The target is a CHRD domain-containing protein from Cytophagales.

Target sequence: MKRFSTMLLLAGLIATTACNNDDKDNTPTVMQASATLNGSQEVPANSSAATGTMTGTYDKGTRTLTYTVTYQGFTPAAGHIHQAAPGQNGGVIVPFSSVASSPIKGSATLTEADAASLMAGNTYVNLHSSTYPNGEIRGNITLK

Starting binder sequence: DPLKQLARHAYVVFIDGDVPGMTDRDARRLRRAIDAILAGRRIRRSLRRIIRVLERIRRRARRRGSAPAVIIATYFLRLFRAALEGRDPPIR

The predicted pose of the binder on its target:
Amino acid sequence: MKRFSTMLLLAGLIATTACNNDDKDNTPTVMQASATLNGSQEVPANSSAATGTMTGTYDKGTRTLTYTVTYQGFTPAAGHIHQAAPGQNGGVIVPFSSVASSPIKGSATLTEADAASLMAGNTYVNLHSSTYPNGEIRGNITLK
Amino acid sequence: DPLKQLARHAYVVFIDGDVPGMTDRDARRLRRAIDAILAGRRIRRSLRRIIRVLERIRRRARRRGSAPAVIIATYFLRLFRAALEGRDPPIR
């Protein structure tokens, strides 16, 4: 009645993909985020002397990104995180509520699609100004 | 939808944010017009209302010497005026 499955199951076990549980992703649940912002990363590039940095954390379980963005050398009018590969321009996924002073701090819960873009390295911080309305300084967000 | 993204961004900045010298009245007027855009109702009328409120905010900011509020309001005026004219907002 129930004797056929014994030995062969053991034979198949170890060599098979029996990765029983959810072994799809071995990266930490909370990852460190960073970006270096400058005008040479804009598309098209510009010669602004302004600089900035982004640091933060990304919690994969909640899809929550926290960020601290510093900038110097200009007065920003707005700031965002955008979705696009490096060297391309894309739409806004996280608007910053204030850029009036450095540092800019905030958090956002991402959609699944935007989280996938972040994990793939296809998101960037962009700070806009009156001189450069499409962006004065930009940096791609990396996770580790 | 670029217009809805712009409307959500303005909500974050003017309603949830801390633009210097924002009044409760400005926030309520902006919120009402933004909500209408997000609901897909009275789009052009709501755009005109947003522009008028932003112009008031900028005038007040200029009188008070608030450079940050002038800069922020001017940025959003450019975007909402482009939208009213049927152009995509210049956000990349």

All structures and outcomes described here are predictions from a structural model, and none has been verified by measurement.

## Mutant 1: H9V/Y75N/P90N

The H9V/Y75N/P90N variant's affinity probably sinks below that of the starting binder, which serves as the first baseline. The mutations remove an imidazole from the binder's helix 1, an aromatic ring from helix 4 and a proline from a loop. Neither sequence settles into a reliable position on the target, so contacts cannot explain the loss, and the baseline stands.

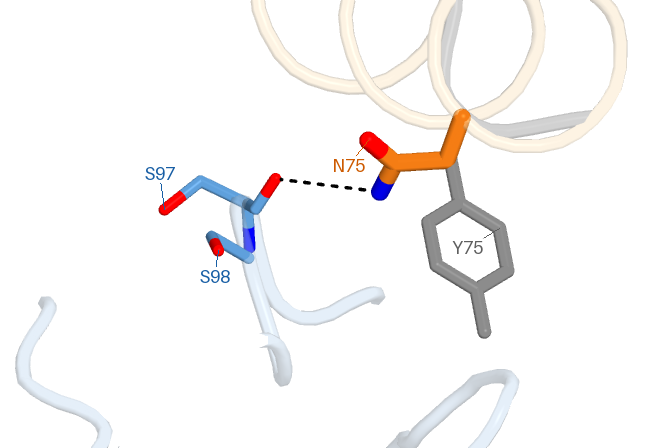
Y75N near target S97 and S98, with the old binder laid onto the new pose, the old side chain in gray, the new one in orange and target residues in blue. In every panel, a dashed line is a polar contact in that particular model; the text follows the consensus of the predictions, so the two can differ.

## Mutant 2: G17Y

G17Y, applied to the starting binder, is predicted to yield a looser binder. Tyrosine adds bulk to a binder loop and restricts a backbone that glycine leaves flexible. Either change could be costly, but the placement on the target is uncertain with both residues. G17 stays.

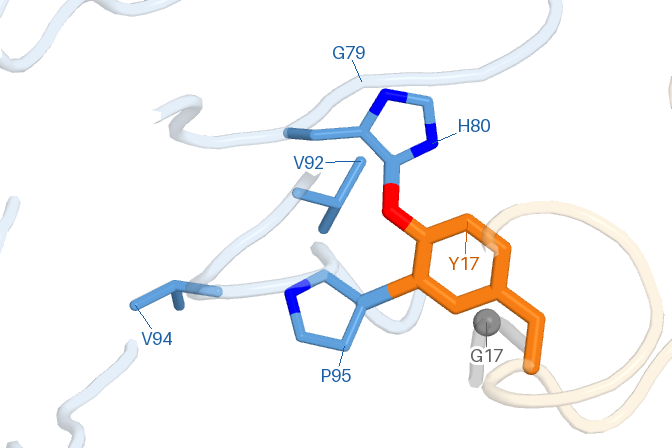
G17Y near target G79, H80, V92, V94 and P95, with the old binder laid onto the new pose.

## Mutant 3: R92L

For R92L, the predicted effect on binding is null. The binder's last residue trades a positive charge for a hydrophobic side chain, and the model still finds no dependable binding arrangement. The mutation is not kept.

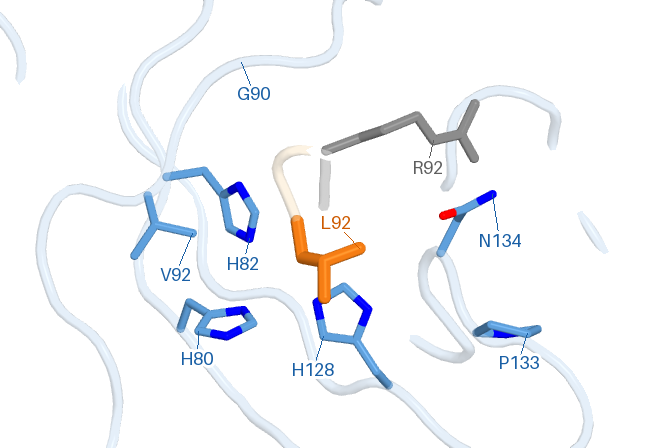
R92L with target H80, H82, G90, V92, H128, P133 and N134.

## Mutant 4: I71T

The I71T variant's affinity probably rises above the baseline. For the first time the binder adopts a well-defined position, with T71 of helix 4 resting against target T75 and A77. Threonine is branched like isoleucine but smaller and more polar, which suggests that reduced bulk lets the helix settle against these short target side chains. This mutant becomes the baseline.

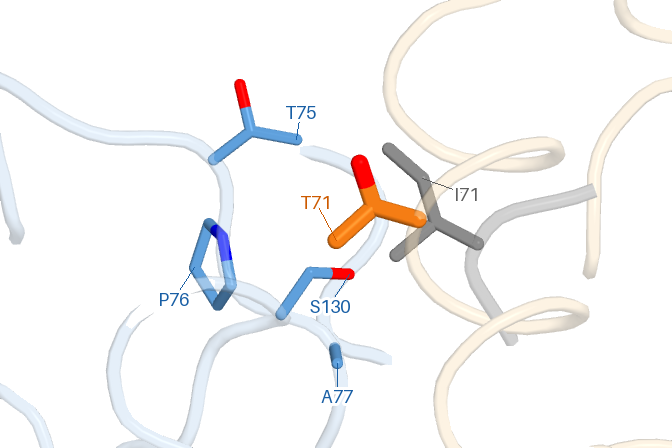
I71T with target T75, P76, A77 and S130.

## Mutant 5: H9D

H9D is expected to yield a much looser binder. In the baseline, H9 of helix 1 lies against target P95, and with aspartate the model can no longer place the binder reliably. Histidine offers a flat face to the proline ring, whereas aspartate is short, charged and costly to shield from water. It is plausibly a poor partner for this nonpolar surface, and H9 is retained.

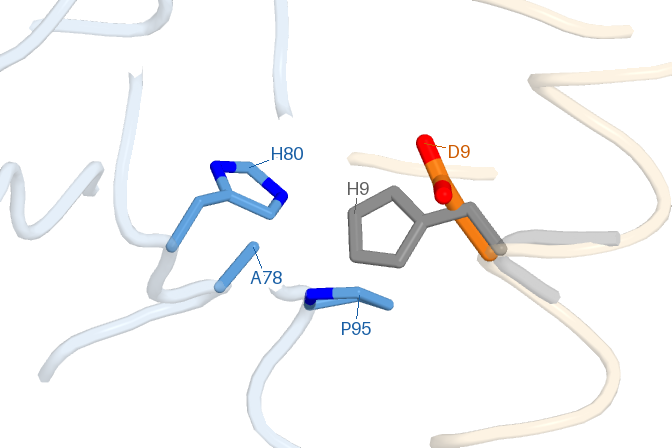
H9D near target A78, H80 and P95, with the variant laid onto the earlier design's pose.

## Mutant 6: G17D

The modelled effect of G17D on binding is unfavorable. The binder's G17 only grazes target S97, yet replacing it leaves the complex without a clear arrangement. Since both tyrosine and aspartate fare worse here, the loop may need glycine's backbone freedom or the room left by its missing side chain. The baseline is unchanged.

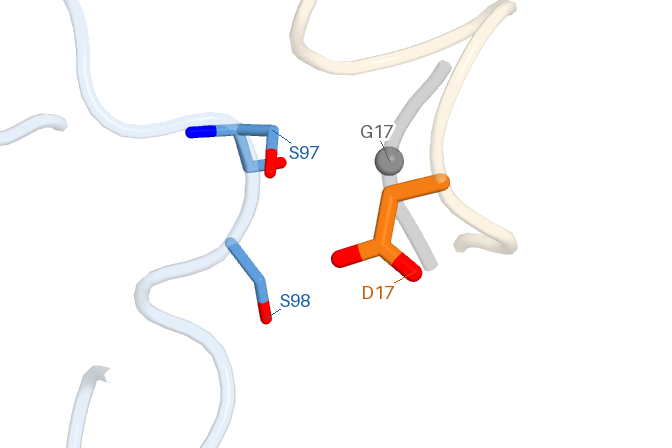
G17D near target S97 and S98, with the variant laid onto the earlier design's pose.

## Mutant 7: Y75E/I91L/R92N

The Y75E/I91L/R92N variant's affinity probably falls far below the baseline. Binder Y75 covers target A77, A78, H128 and P133, while binder I91 meets target V92. The backbone of binder R92 hydrogen-bonds to target H82, N126 and H128, and the residue also lies against target N89 and N134.

The mutant has no dependable placement and is dropped. Putting a carboxylate where an aromatic ring covers a largely nonpolar patch is a plausible cause, but the two mutations in the tail may contribute.

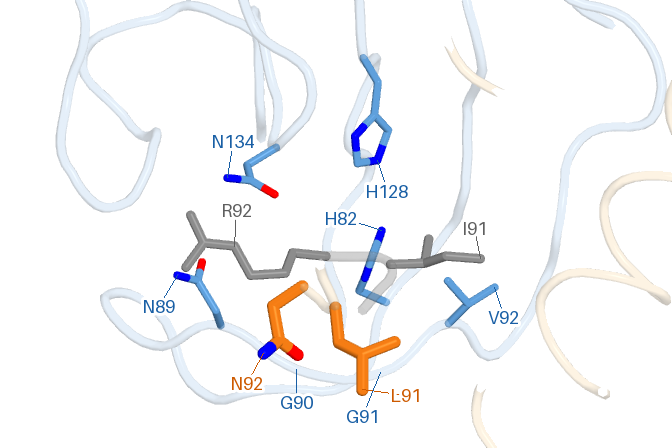
R92N and I91L near target H82, N89, G90, G91, V92, H128 and N134, with the variant laid onto the earlier design's pose.

## Mutant 8: I72V/Y75H/R78E

I72V/Y75H/R78E is predicted to yield a far looser binder. All three positions lie on helix 4. In the baseline, I72 fits against target A77, V99 and A100, Y75 covers its neighboring patch, and R78 reaches target P133. The mutations shrink two packing residues and reverse the charge of the third, and the binding arrangement becomes uncertain. This face of the helix appears to matter, although its residues are not tested separately. None of the mutations is kept.

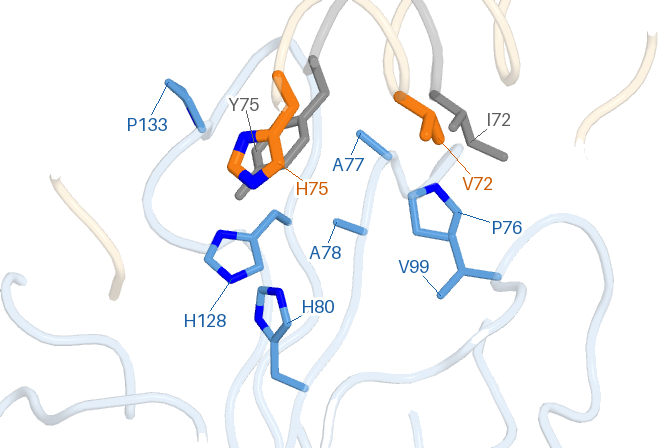
Y75H and I72V with target P76, A77, A78, H80, V99, H128 and P133.

## Mutant 9: P90S

For P90S, the predicted effect on binding is strongly favorable. Binder P90 only brushes target N134, serine makes no lasting contact, and binder R92 loses its packing against target N89. The contacts therefore do not explain the gain. Removing proline's ring may let the tail adopt a more suitable conformation; the earlier P90N, accompanied by two other mutations, is no clean test of that idea. P90S joins I71T in the baseline.

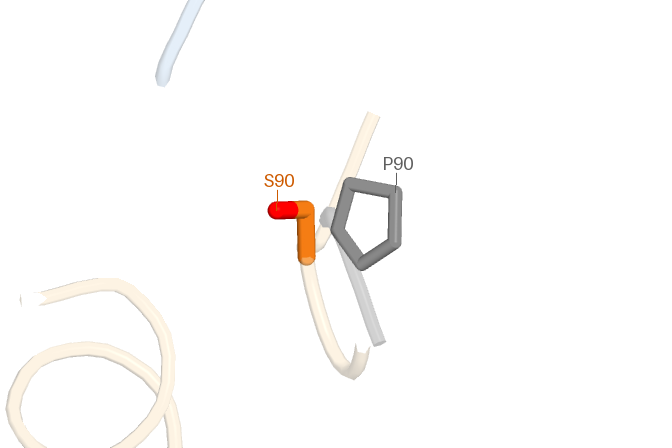
P90S, with no target residue close enough to be drawn.

## Mutant 10: P2E/V12H/R78I

The P2E/V12H/R78I variant's affinity probably drops below the baseline. Binder position 2 stays clear of the target with either residue, and H12 lies against target P95 and S97 just as valine does. R78 now only skims target P133, and isoleucine in its place skims target S130 and P133. Such similar contacts do not reveal the source of the loss, and the mutant is set aside.

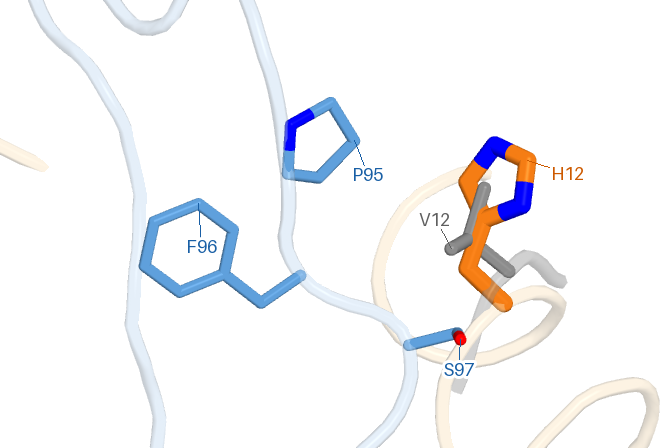
V12H with target P95, F96 and S97.

## Mutant 11: Y11R/V12H/T71A

Y11R/V12H/T71A is expected to yield a tighter binder. Binder position 11 has no stable target contact before or after. H12 keeps valine's packing against target P95 and S97 and this time adds a hydrogen bond to the backbone of P95, which valine's side chain cannot form. On helix 4, A71 retains target A77 but gives up target T75.

The hydrogen bond and a closer fit of the helix are both possible explanations, and no mutation can be credited alone, particularly as V12H also appears in the previous mutant. All three enter the baseline.

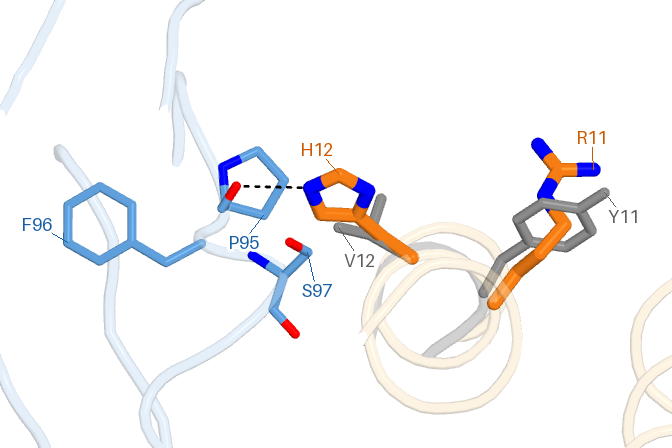
V12H and Y11R with target P95, F96 and S97.

## Mutant 12: L79M

The computed effect of L79M on binding is strongly unfavorable. Neither residue at this helix 4 position makes steady contact with the target, so the interface offers no direct explanation. Branched leucine may support the binder's own packing better than flexible methionine, holding nearby Y75 and R78 in place. L79 stays.

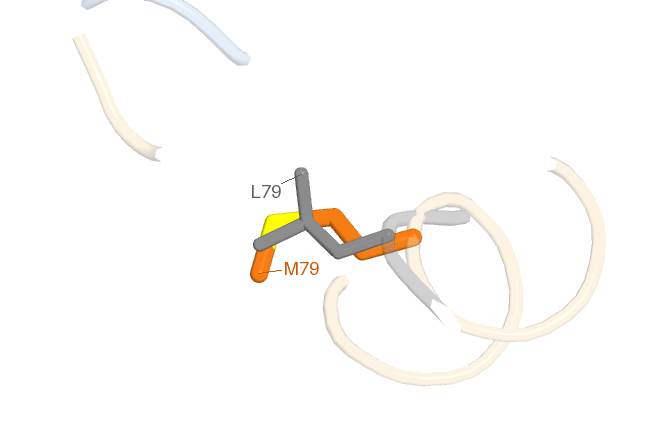
L79M, with no target residue close enough to be drawn.

## Mutant 13: A71G

The A71G variant's affinity probably slips below the baseline. Alanine's methyl group sits against target A77, whereas glycine makes only glancing contact with target A77 and S130. Binder P68 gains a contact with target T75, evidently without compensating. Glycine also tends to destabilize helices. Taken together, isoleucine, threonine, alanine and glycine suggest that this position suits a small side chain but still needs one. A71 is retained.

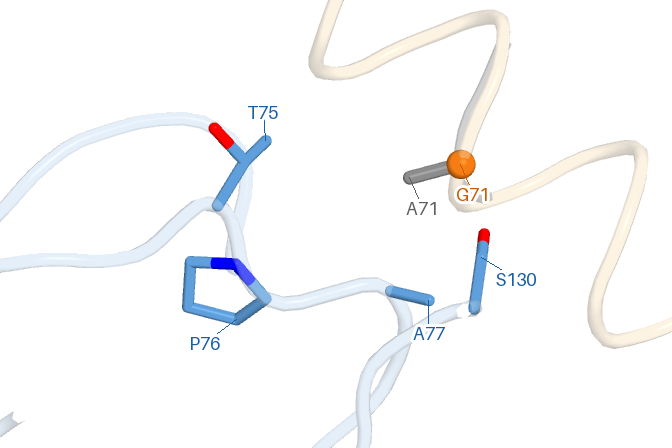
A71G with target T75, P76, A77 and S130.

## Mutant 14: H12Y

H12Y is predicted to yield a binder equivalent to the baseline. Tyrosine loses the hydrogen bond to the backbone of target P95, but keeps the packing on P95 and S97 and extends it to target F96. The broader contact may offset the lost bond, or the bond may contribute little. Either ring seems acceptable, and H12 remains.

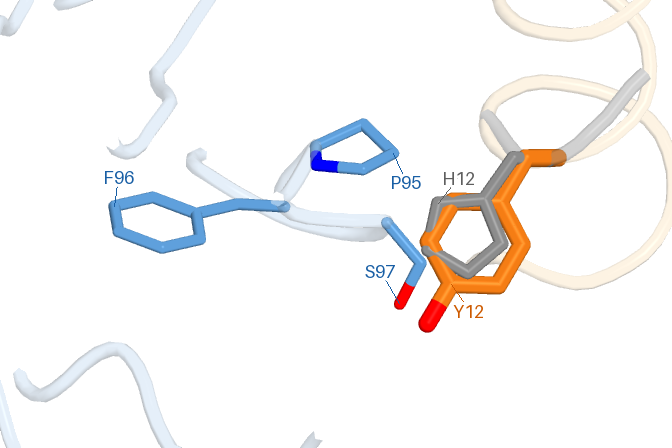
H12Y with target P95, F96 and S97.

## Mutant 15: V53I

For V53I, the modelled effect on binding is null. This position in the binder's helix 3 has no lasting target contact with either residue. The binder seems to accommodate the extra carbon without consequence for the interface, and the baseline keeps valine.

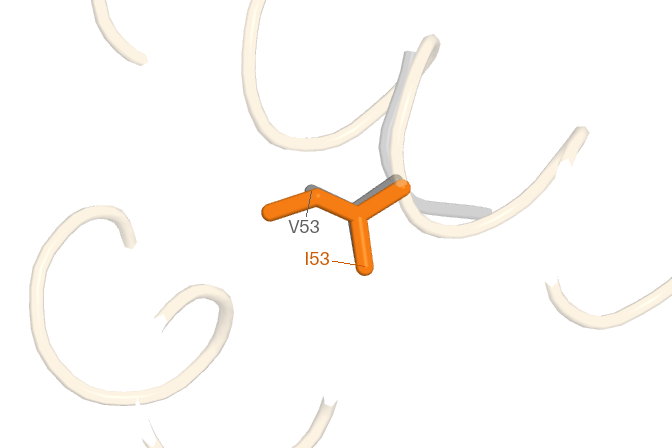
V53I, with no target residue close enough to be drawn.

## Mutant 16: G21A

The G21A variant's affinity probably stays level with the baseline. Neither glycine nor alanine at this binder loop position engages the target. The loop apparently tolerates a methyl group here, though nothing is gained and the mutation is not carried forward.

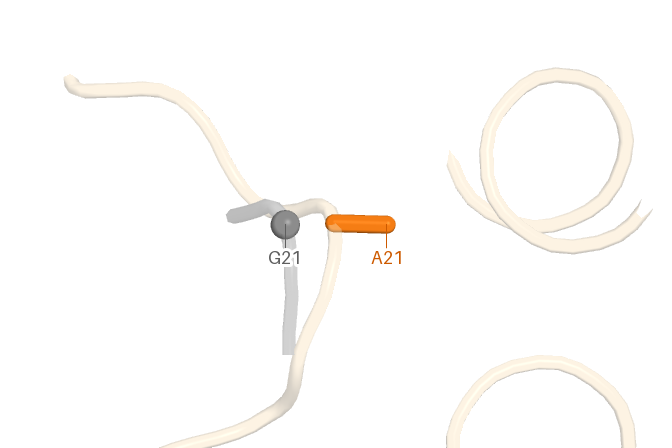
G21A, with no target residue close enough to be drawn.

## Mutant 17: H9D/D18E/M22V

H9D/D18E/M22V is expected to yield a much looser binder. In the baseline, H9 rests on target P95, D18 hydrogen-bonds to target S98, and M22 has no steady target contact. The mutant cannot be placed with confidence. H9D alone has a similar effect in an earlier baseline and may suffice to explain this one, so little can be learned about lengthening D18 or replacing M22. The baseline stands.

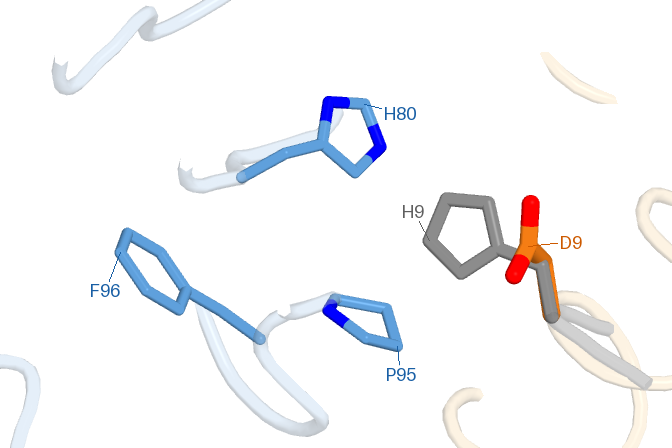
H9D near target H80, P95 and F96, with the variant laid onto the earlier design's pose.

## Mutant 18: I91V

The predicted effect of I91V on binding is unfavorable. Both residues in the binder's tail contact target V92, and the mutant even gains a contact between binder V13 and target S97. Valine is one carbon shorter and may fill the space beside target V92 less completely, although the contacts alone do not show this. I91 stays.

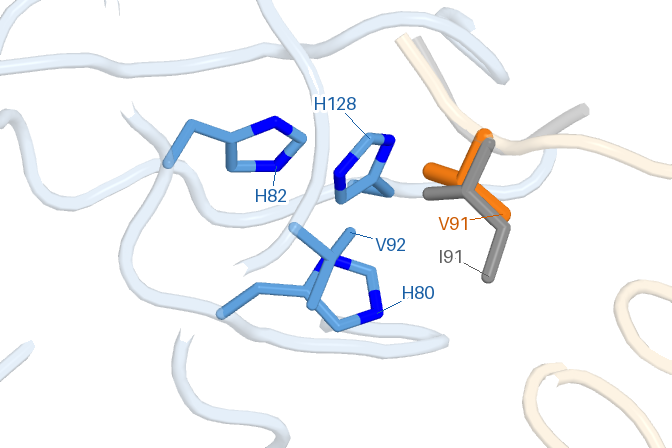
I91V with target H80, H82, V92 and H128.

## The final design

The best design is mutant 11, which differs from the start by Y11R/V12H/I71A/P90S. It is predicted to bind far better than the starting binder, with a confidently modelled interface.

Final binder sequence: DPLKQLARHARHVFIDGDVPGMTDRDARRLRRAIDAILAGRRIRRSLRRIIRVLERIRRRARRRGSAPAVAIATYFLRLFRAALEGRDPSIR

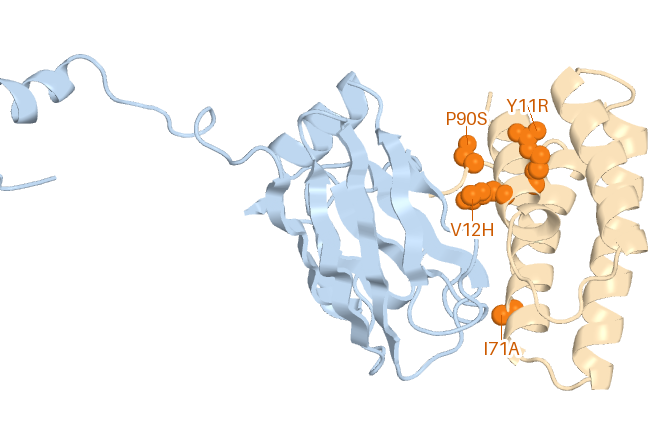
The whole final complex, with the target in pale blue, the binder in pale orange and the side chains that differ from the start as orange spheres.

## What the target wants from a binder

The predictions favor a helix that presents mostly nonpolar side chains to the surface around target A77. In this binder, that means a small residue at 71, alanine or threonine, beside I72 on target A77 and V99 and the ring of Y75 on target A77, A78 and H128. Binder P68 on target A100 and R78 on target P133 flank this group. The case for I72, Y75 and R78 rests on contacts and combined mutations.

Around target P95, the predictions favor rings: histidine at binder position 9, and histidine or tyrosine at 12. The following loop supplies a hydrogen bond from D18 to target S98 and packing from P20 on target A100. In the tail, isoleucine at 91 suits target V92 better than valine does.

The model disfavors aspartate at binder position 9, isoleucine or glycine at 71, tyrosine or aspartate in place of G17, and combinations that replace Y75 with a smaller polar residue. It also prefers leucine to methionine at 79 and serine to proline at 90, both by large margins, although neither preferred residue makes steady contact with the target.